The target is a HEPN domain-containing protein from Peptoniphilaceae. Its binding site is mostly helical, with hydrophobic residues such as Leu12, Phe74, Ile85 and Phe88 among charged ones such as Arg18, Arg52, Asp82 and Arg91.

Target sequence: NKKNNTTLREKLEVVLERFPDELKVVFSEMDPNWKEDTNFIFNFSRRLKDTRNFYTHGANNRINKKRFKTTDEFLSASLVLDFVIYYFVLRSLYGENRNKRIYQYPFLKSKLRK

The starting binder is a 66-residue miniprotein that meets this site with two helices.

Starting sequence: SRRRRRLRRRIERLARRVLRRIEEVERRAARAERRGASDEDVLAEYGPAIGLRMDAVVELVELREA

Every structure and binding outcome here is computed, not measured. Each candidate is built from and compared with the parent, the best design so far.

## Candidate 1

What do p.Glu23Ala in helix 1 and p.Gly51Asp in helix 2 do?

Prediction: The candidate ranks worse. Gly51 only grazes target Arg52, whereas Asp51 forms a salt bridge with it and hydrogen-bonds to target Thr56. Position 23 has no stable contact either way, so the contacts leave the decline unexplained.

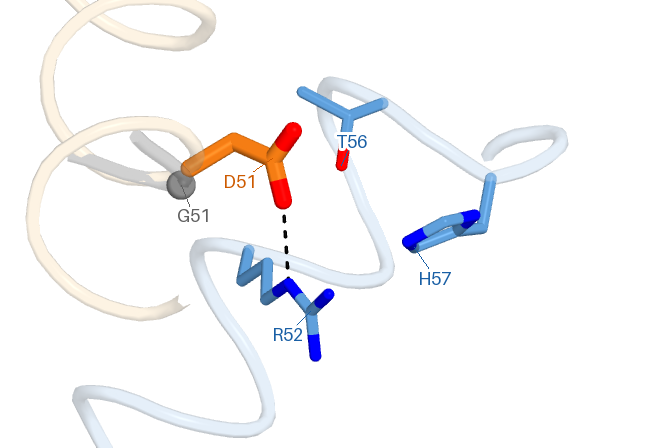
The p.Gly51Asp site with target Arg52, Thr56 and His57; close-ups show old side chains gray, new ones orange and target residues blue. The close-ups each come from a single predicted structure, whose polar contacts are dashed; the description keeps to bonds found in a majority of the models.

## Candidate 2

How about p.Ala30Arg in helix 1 with p.Leu43His in helix 2?

Prediction: Predicted affinity is higher, making this the parent. His43 keeps leucine's packing against target Thr70, Thr71 and Phe74 and adds hydrogen bonds to Thr71, including its backbone. Arg30 merely brushes target Arg113. Histidine plausibly suits this partly polar patch, though neither substitution is tested alone.

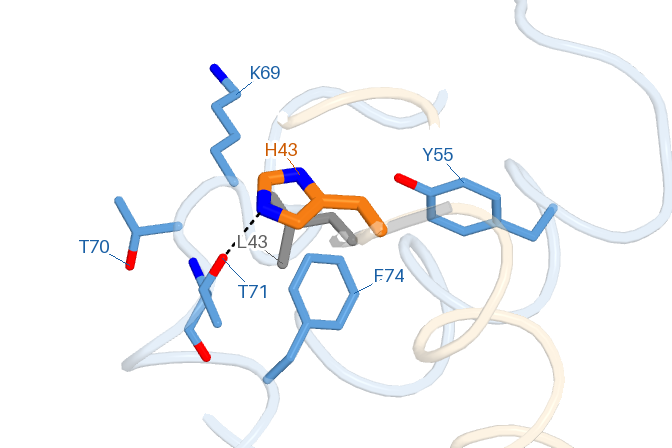
The p.Leu43His site with target Thr70, Thr71 and Phe74.

## Candidate 3

What follows from p.Ile11Val in helix 1, plus p.Asp55Asn and p.Leu60Phe in helix 2?

Prediction: The ranking holds about level, and the parent stays. Val11 still touches target Ser92, while Asn55 gives up the salt bridge to target Arg52. Phe60 keeps leucine's contact with target Val89 and adds Ile85, suggesting room for a larger hydrophobic group.

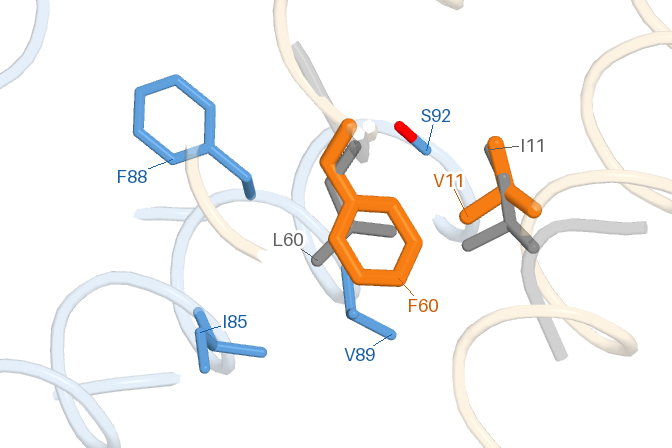
The p.Leu60Phe and p.Ile11Val sites with target Ile85, Val89 and Ser92.

## Candidate 4

How does helix 2 take p.Gly47Asn, p.Ile50Leu and p.Arg64Asp?

Prediction: The predicted effect is positive, and all three carry forward. Asp64 replaces a like-charge encounter with target Arg91 with a salt bridge. Asn47, where glycine had little contact, hydrogen-bonds to the target's Arg52 backbone and packs against its Tyr55. Leu50 trades target Ser78 for the more hydrophobic Leu48 and Phe74. Any of these could contribute.

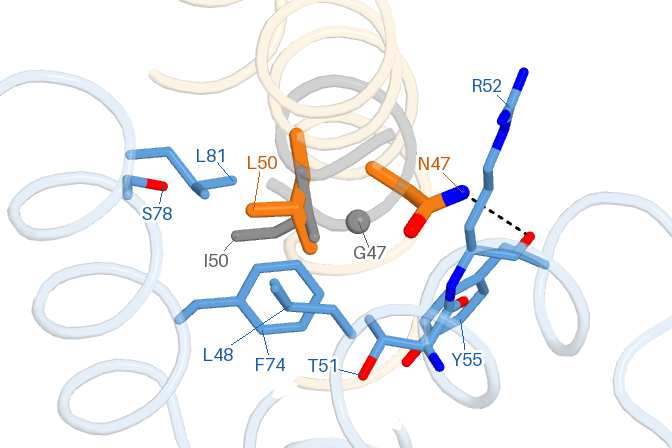
The p.Ile50Leu and p.Gly47Asn sites with target Leu48, Arg52, Tyr55 and Phe74.

## Candidate 5

What about p.Arg8Lys and p.Glu23Arg, both in helix 1?

Prediction: Predicted affinity is essentially unchanged, so neither is kept. Lys8 loosens arginine's contact with target Ser92, and Arg23 loses glutamate's contact with target Arg113. Both contacts appear peripheral.

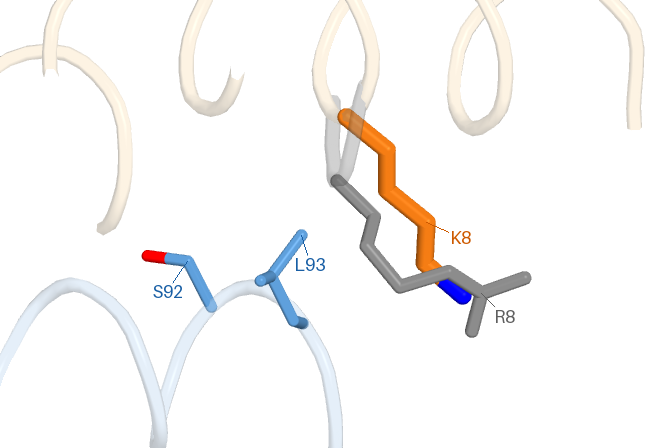
The p.Arg8Lys site with target Ser92 and Leu93.

## Candidate 6

Where do p.Leu19Ile in helix 1 and p.Leu60Gln in helix 2 lead?

Prediction: The candidate is far less likely to bind, by the model. Ile19 loses target Tyr86, and Gln60 loses target Ile85. Binder residues 61 and 64 also come off target Phe88. A polar amide probably fits this hydrophobic surface poorly, but isoleucine's different branching may matter too.

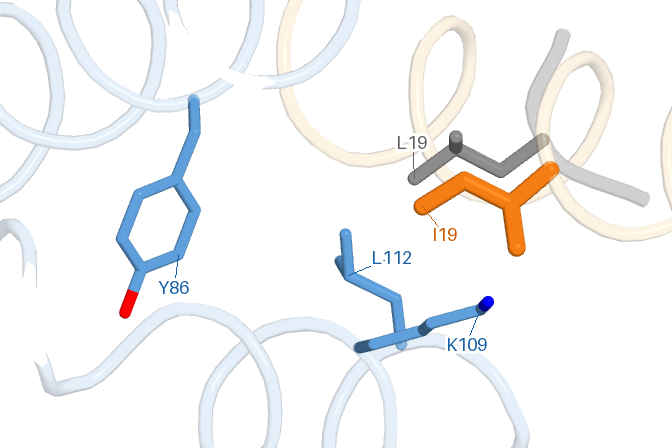
The p.Leu19Ile site with target Tyr86, Lys109 and Leu112.

## Candidate 7

What comes of p.Arg8Glu in helix 1 with p.Glu40Asp in helix 2?

Prediction: The computed effect is neutral, and the parent stands. Glu8 largely withdraws from target Ser92, and position 40 only skims target Tyr55 before and after. Position 8 seems to accept either charge.

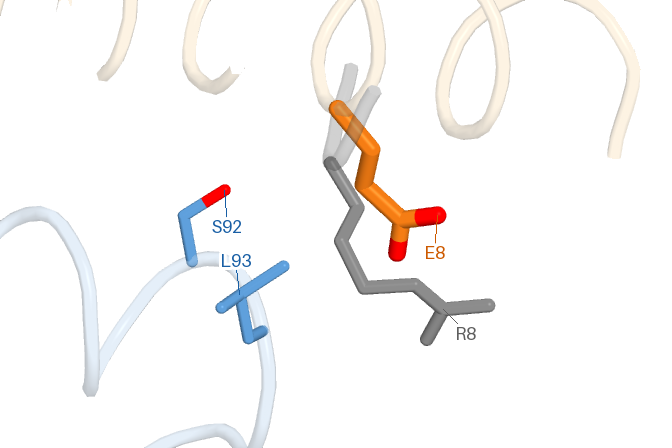
The p.Arg8Glu site with target Ser92 and Leu93.

## Candidate 8

How do p.Ala15His in helix 1 and p.Leu50Met in helix 2 fare?

Prediction: The pair is computed to be unfavorable. His15 presses on target Val89, which alanine hardly reaches, and Met50 swaps target Leu48 for Leu81. The binder shifts, and its His43 loses a hydrogen bond to target Thr71. Either new shape may disturb how the helices sit.

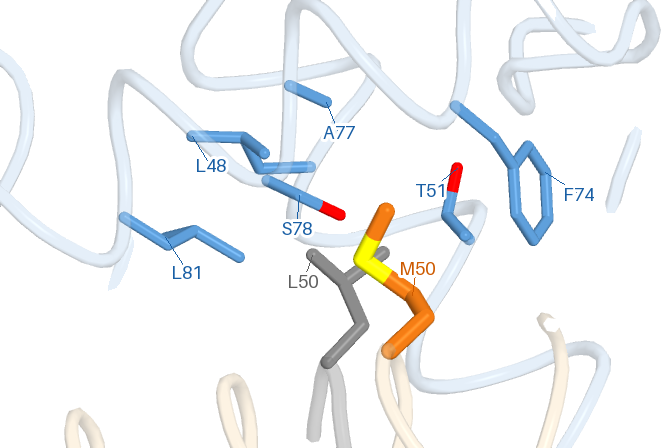
The p.Leu50Met site with target Leu48, Phe74 and Leu81.

## Candidate 9

What if p.Arg16Tyr in helix 1 accompanies the helix 2 reversion p.Leu50Ile?

Prediction: Predicted affinity is lower. Tyr16 loses arginine's faint contacts with target Leu112 and Lys114. Ile50 retains target Phe74 but drops Leu48, Thr51 and Ala77. Leucine, branching farther from the backbone, probably fills this pocket better, although the tyrosine could share responsibility.

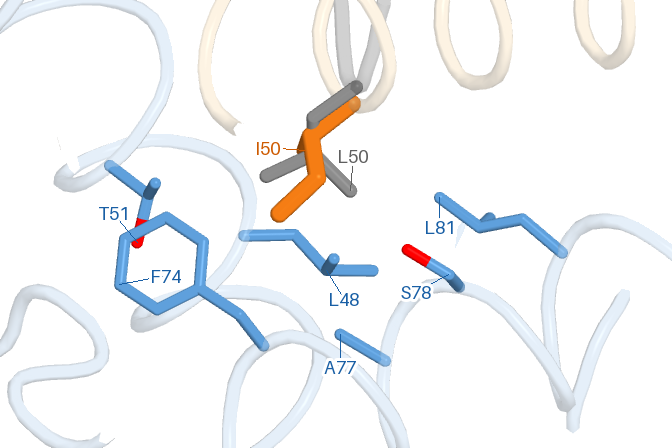
The p.Leu50Ile site with target Leu48, Thr51, Phe74 and Ala77.

## Candidate 10

What happens with p.Leu50Lys, p.Arg53Tyr and p.Glu65Lys in helix 2?

Prediction: This ranks far worse, with no reliable bound arrangement to inspect. In the parent, Leu50 occupies a largely hydrophobic pocket, Arg53 pairs with target Asp82, and Glu65 pairs with target Arg18. Burying a charge and removing those salt bridges could each be costly.

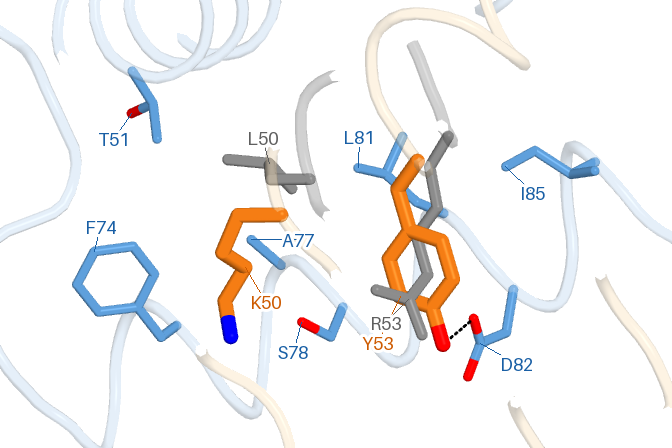
The p.Arg53Tyr and p.Leu50Lys sites with target Phe74, Leu81 and Asp82.

## Candidate 11

What do p.Ala44Leu and p.Met54Gln bring to helix 2?

Prediction: The ranking hardly moves, and neither is adopted. Leu44 rests on target Tyr55, as alanine does. Gln54 keeps methionine's contacts with target Leu12 and Leu48 but loses Leu8 and Arg52. A flexible chain of similar size seems acceptable here, even a polar one.

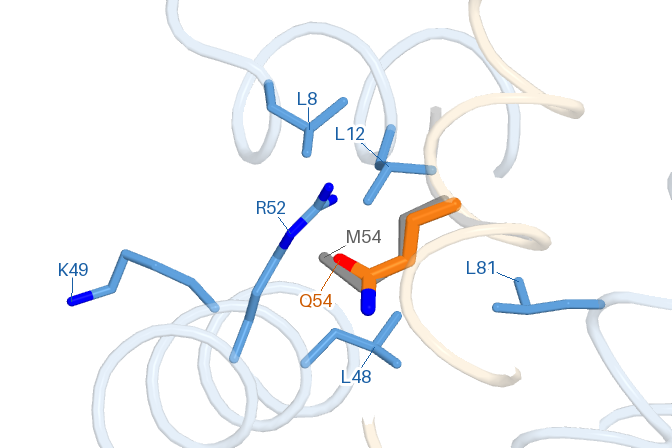
The p.Met54Gln site with target Leu8, Leu12, Leu48 and Arg52.

## Candidate 12

What does p.Val58Ile do by itself in helix 2?

Prediction: It is computed to be favorable and joins the parent. Ile58 meets target Lys11 and Leu12, just as valine does. Nearby, binder Val61 gains target Phe19, and binder Asp64 gains a salt bridge to target Arg18. The extra carbon may settle this end of the helix more snugly.

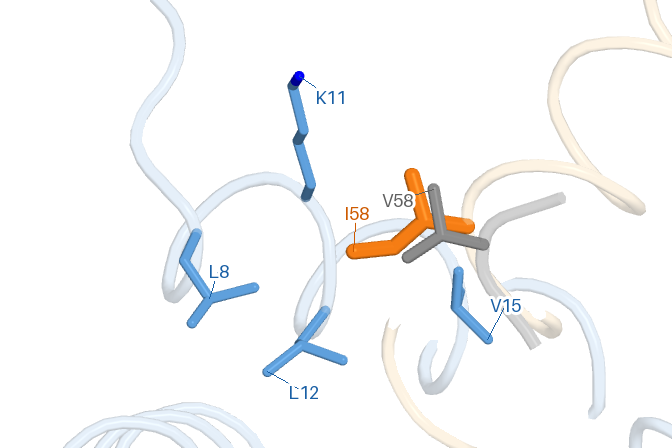
The p.Val58Ile site with target Lys11 and Leu12.

## Candidate 13

How about p.Ile11Trp and p.Glu12Leu in helix 1, with p.Glu62Trp in helix 2?

Prediction: Predicted affinity is much lower. Trp11 leaves target Phe88 for Ser92. Leu12 touches target Leu93 but cannot make glutamate's hydrogen bond to Ser92. Position 62 goes from grazing target Lys11 to packing on Lys3. The bulky rings or the lost hydrogen bond may be responsible.

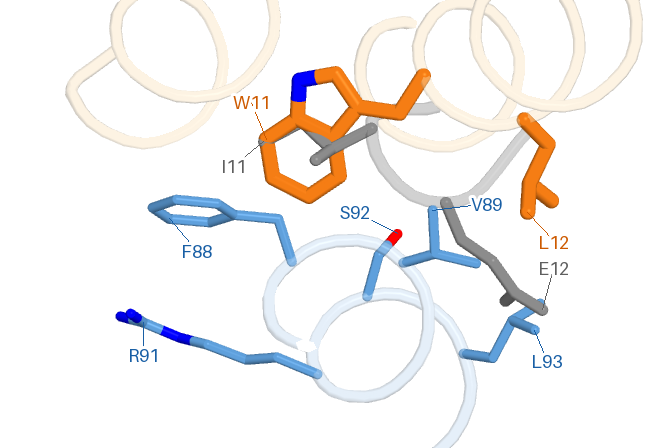
The p.Glu12Leu and p.Ile11Trp sites with target Phe88, Ser92 and Leu93.

## Candidate 14

What is the effect of p.His43Ile alone in helix 2?

Prediction: The candidate ranks about level, so histidine stays. Ile43 loses the hydrogen bonds to target Thr71, keeps the surrounding packing and adds target Lys69. Those bonds therefore look dispensable when a side chain covers the patch well.

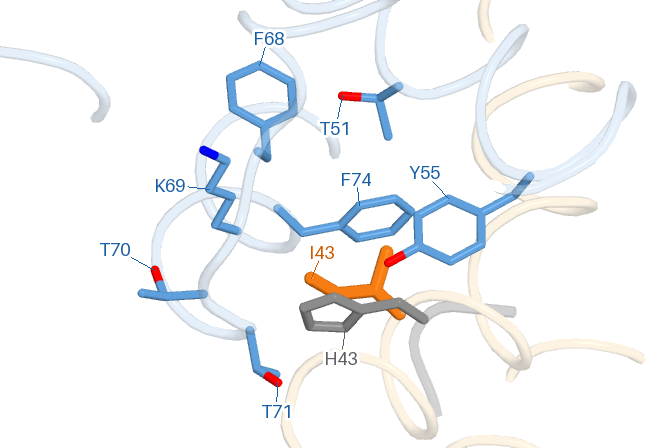
The p.His43Ile site with target Lys69, Thr71 and Phe74.

## Candidate 15

What results from p.Ala15Phe in helix 1 and p.Ala56Val in helix 2?

Prediction: The predicted effect is negative. Both alanines scarcely touch the target, whereas Phe15 packs against its Ile85, Tyr86 and Val89, and Val56 against its Ile85. Binder Ile11, however, loses target Phe88. Together with candidate 8, this suggests limited room at position 15, though neither isolates it.

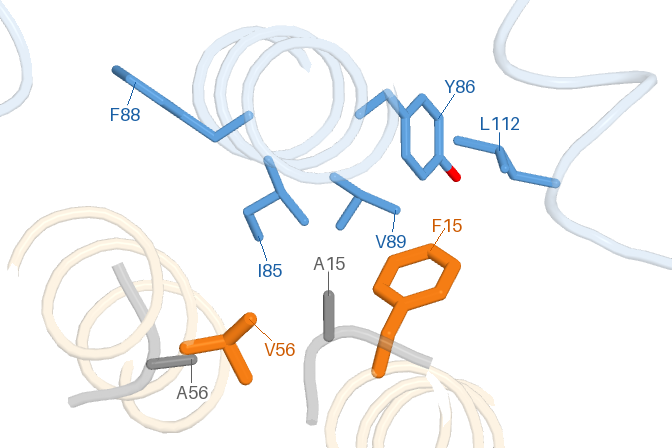
The p.Ala15Phe and p.Ala56Val sites with target Ile85, Tyr86 and Val89.

## Candidate 16

How do p.Glu40Phe and p.Asn47Ser play out in helix 2?

Prediction: Predicted affinity stays about the same, as does the parent. Phe40 covers target Phe54, Tyr55 and Ala59, where glutamate makes little contact. Ser47 keeps asparagine's packing on target Tyr55. Extra aromatic contact at this edge brings no evident gain.

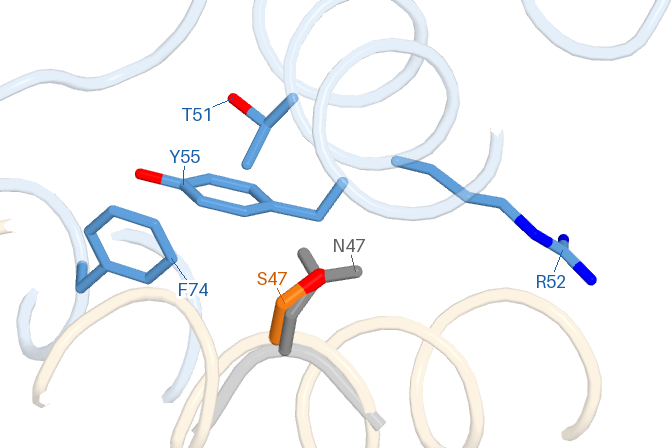
The p.Asn47Ser site with target Arg52 and Tyr55.

## Candidate 17

What about p.Gly51Ser alone in helix 2?

Prediction: The computed effect is negligible, and glycine remains. Serine, like glycine, only brushes target Arg52, so its small side chain apparently fits without adding much.

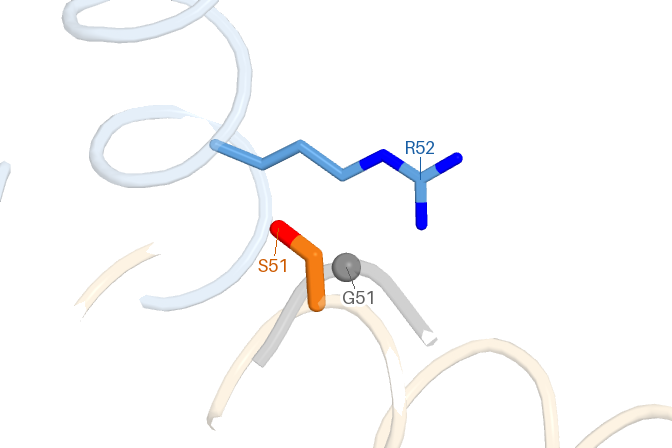
The p.Gly51Ser site with target Arg52.

## Candidate 18

What follows from p.Leu19Ile in helix 1, plus p.Glu40Ser and p.Met54Tyr in helix 2?

Prediction: By the model, binding is far less likely. Ile19 loses target Ile85, while position 40 stays marginal. Tyr54 keeps methionine's contacts and adds packing and a hydrogen bond at target Leu8's backbone. Its rigid ring may crowd the pocket, but p.Leu19Ile, shared with candidate 6, is also suspect.

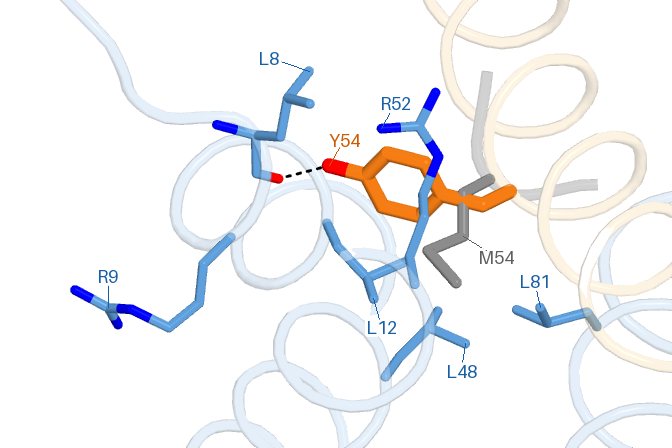
The p.Met54Tyr site with target Leu8, Leu12, Leu48 and Arg52.

## The overall result

Candidate 12 is the best design, ranking far better than the start, with a confidently predicted interface. It carries p.Ala30Arg, p.Leu43His, p.Gly47Asn, p.Ile50Leu, p.Val58Ile and p.Arg64Asp.

Final sequence: SRRRRRLRRRIERLARRVLRRIEEVERRARRAERRGASDEDVHAEYNPALGLRMDAVIELVELDEA

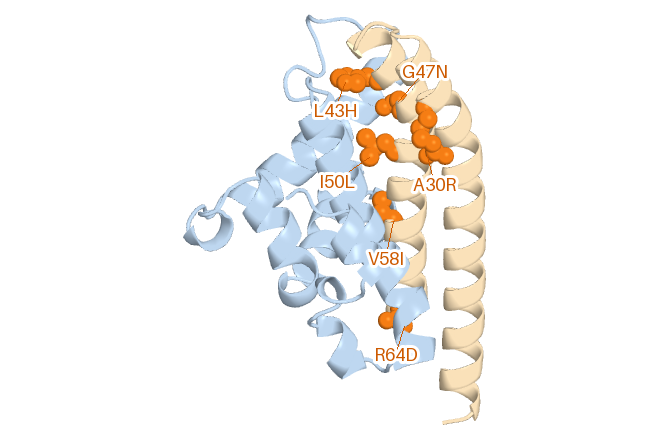
The final complex, with the target pale blue, the binder pale orange and side chains that differ from the start as orange spheres.

## What this target wants

The predictions favor a mostly hydrophobic face on helix 2: Leu50 against target Phe74, a flexible residue 54 near target Leu12 and Leu48, Ile58 against target Lys11 and Leu12, and Val57, Leu60 and Val61 over the target's Val15, Ile85 and Phe88 surface. Position 43 takes histidine or isoleucine beside target Thr71. Helix 1 supports this with Leu19 against target Ile85 and Tyr86, and a small residue at 15.

They also favor complementary charges, with binder Arg53 facing target Asp82, and binder Asp64 and Glu65 facing the target's Arg18 and Arg91 patch. Binder positions 8 and 40 look permissive.

Choices to avoid, all inferred from combined substitutions, are isoleucine at 19, lysine at 50, glutamine at 60, and bulky rings at 11, 15, 54 or 62. Added contacts alone do not reliably raise predicted affinity.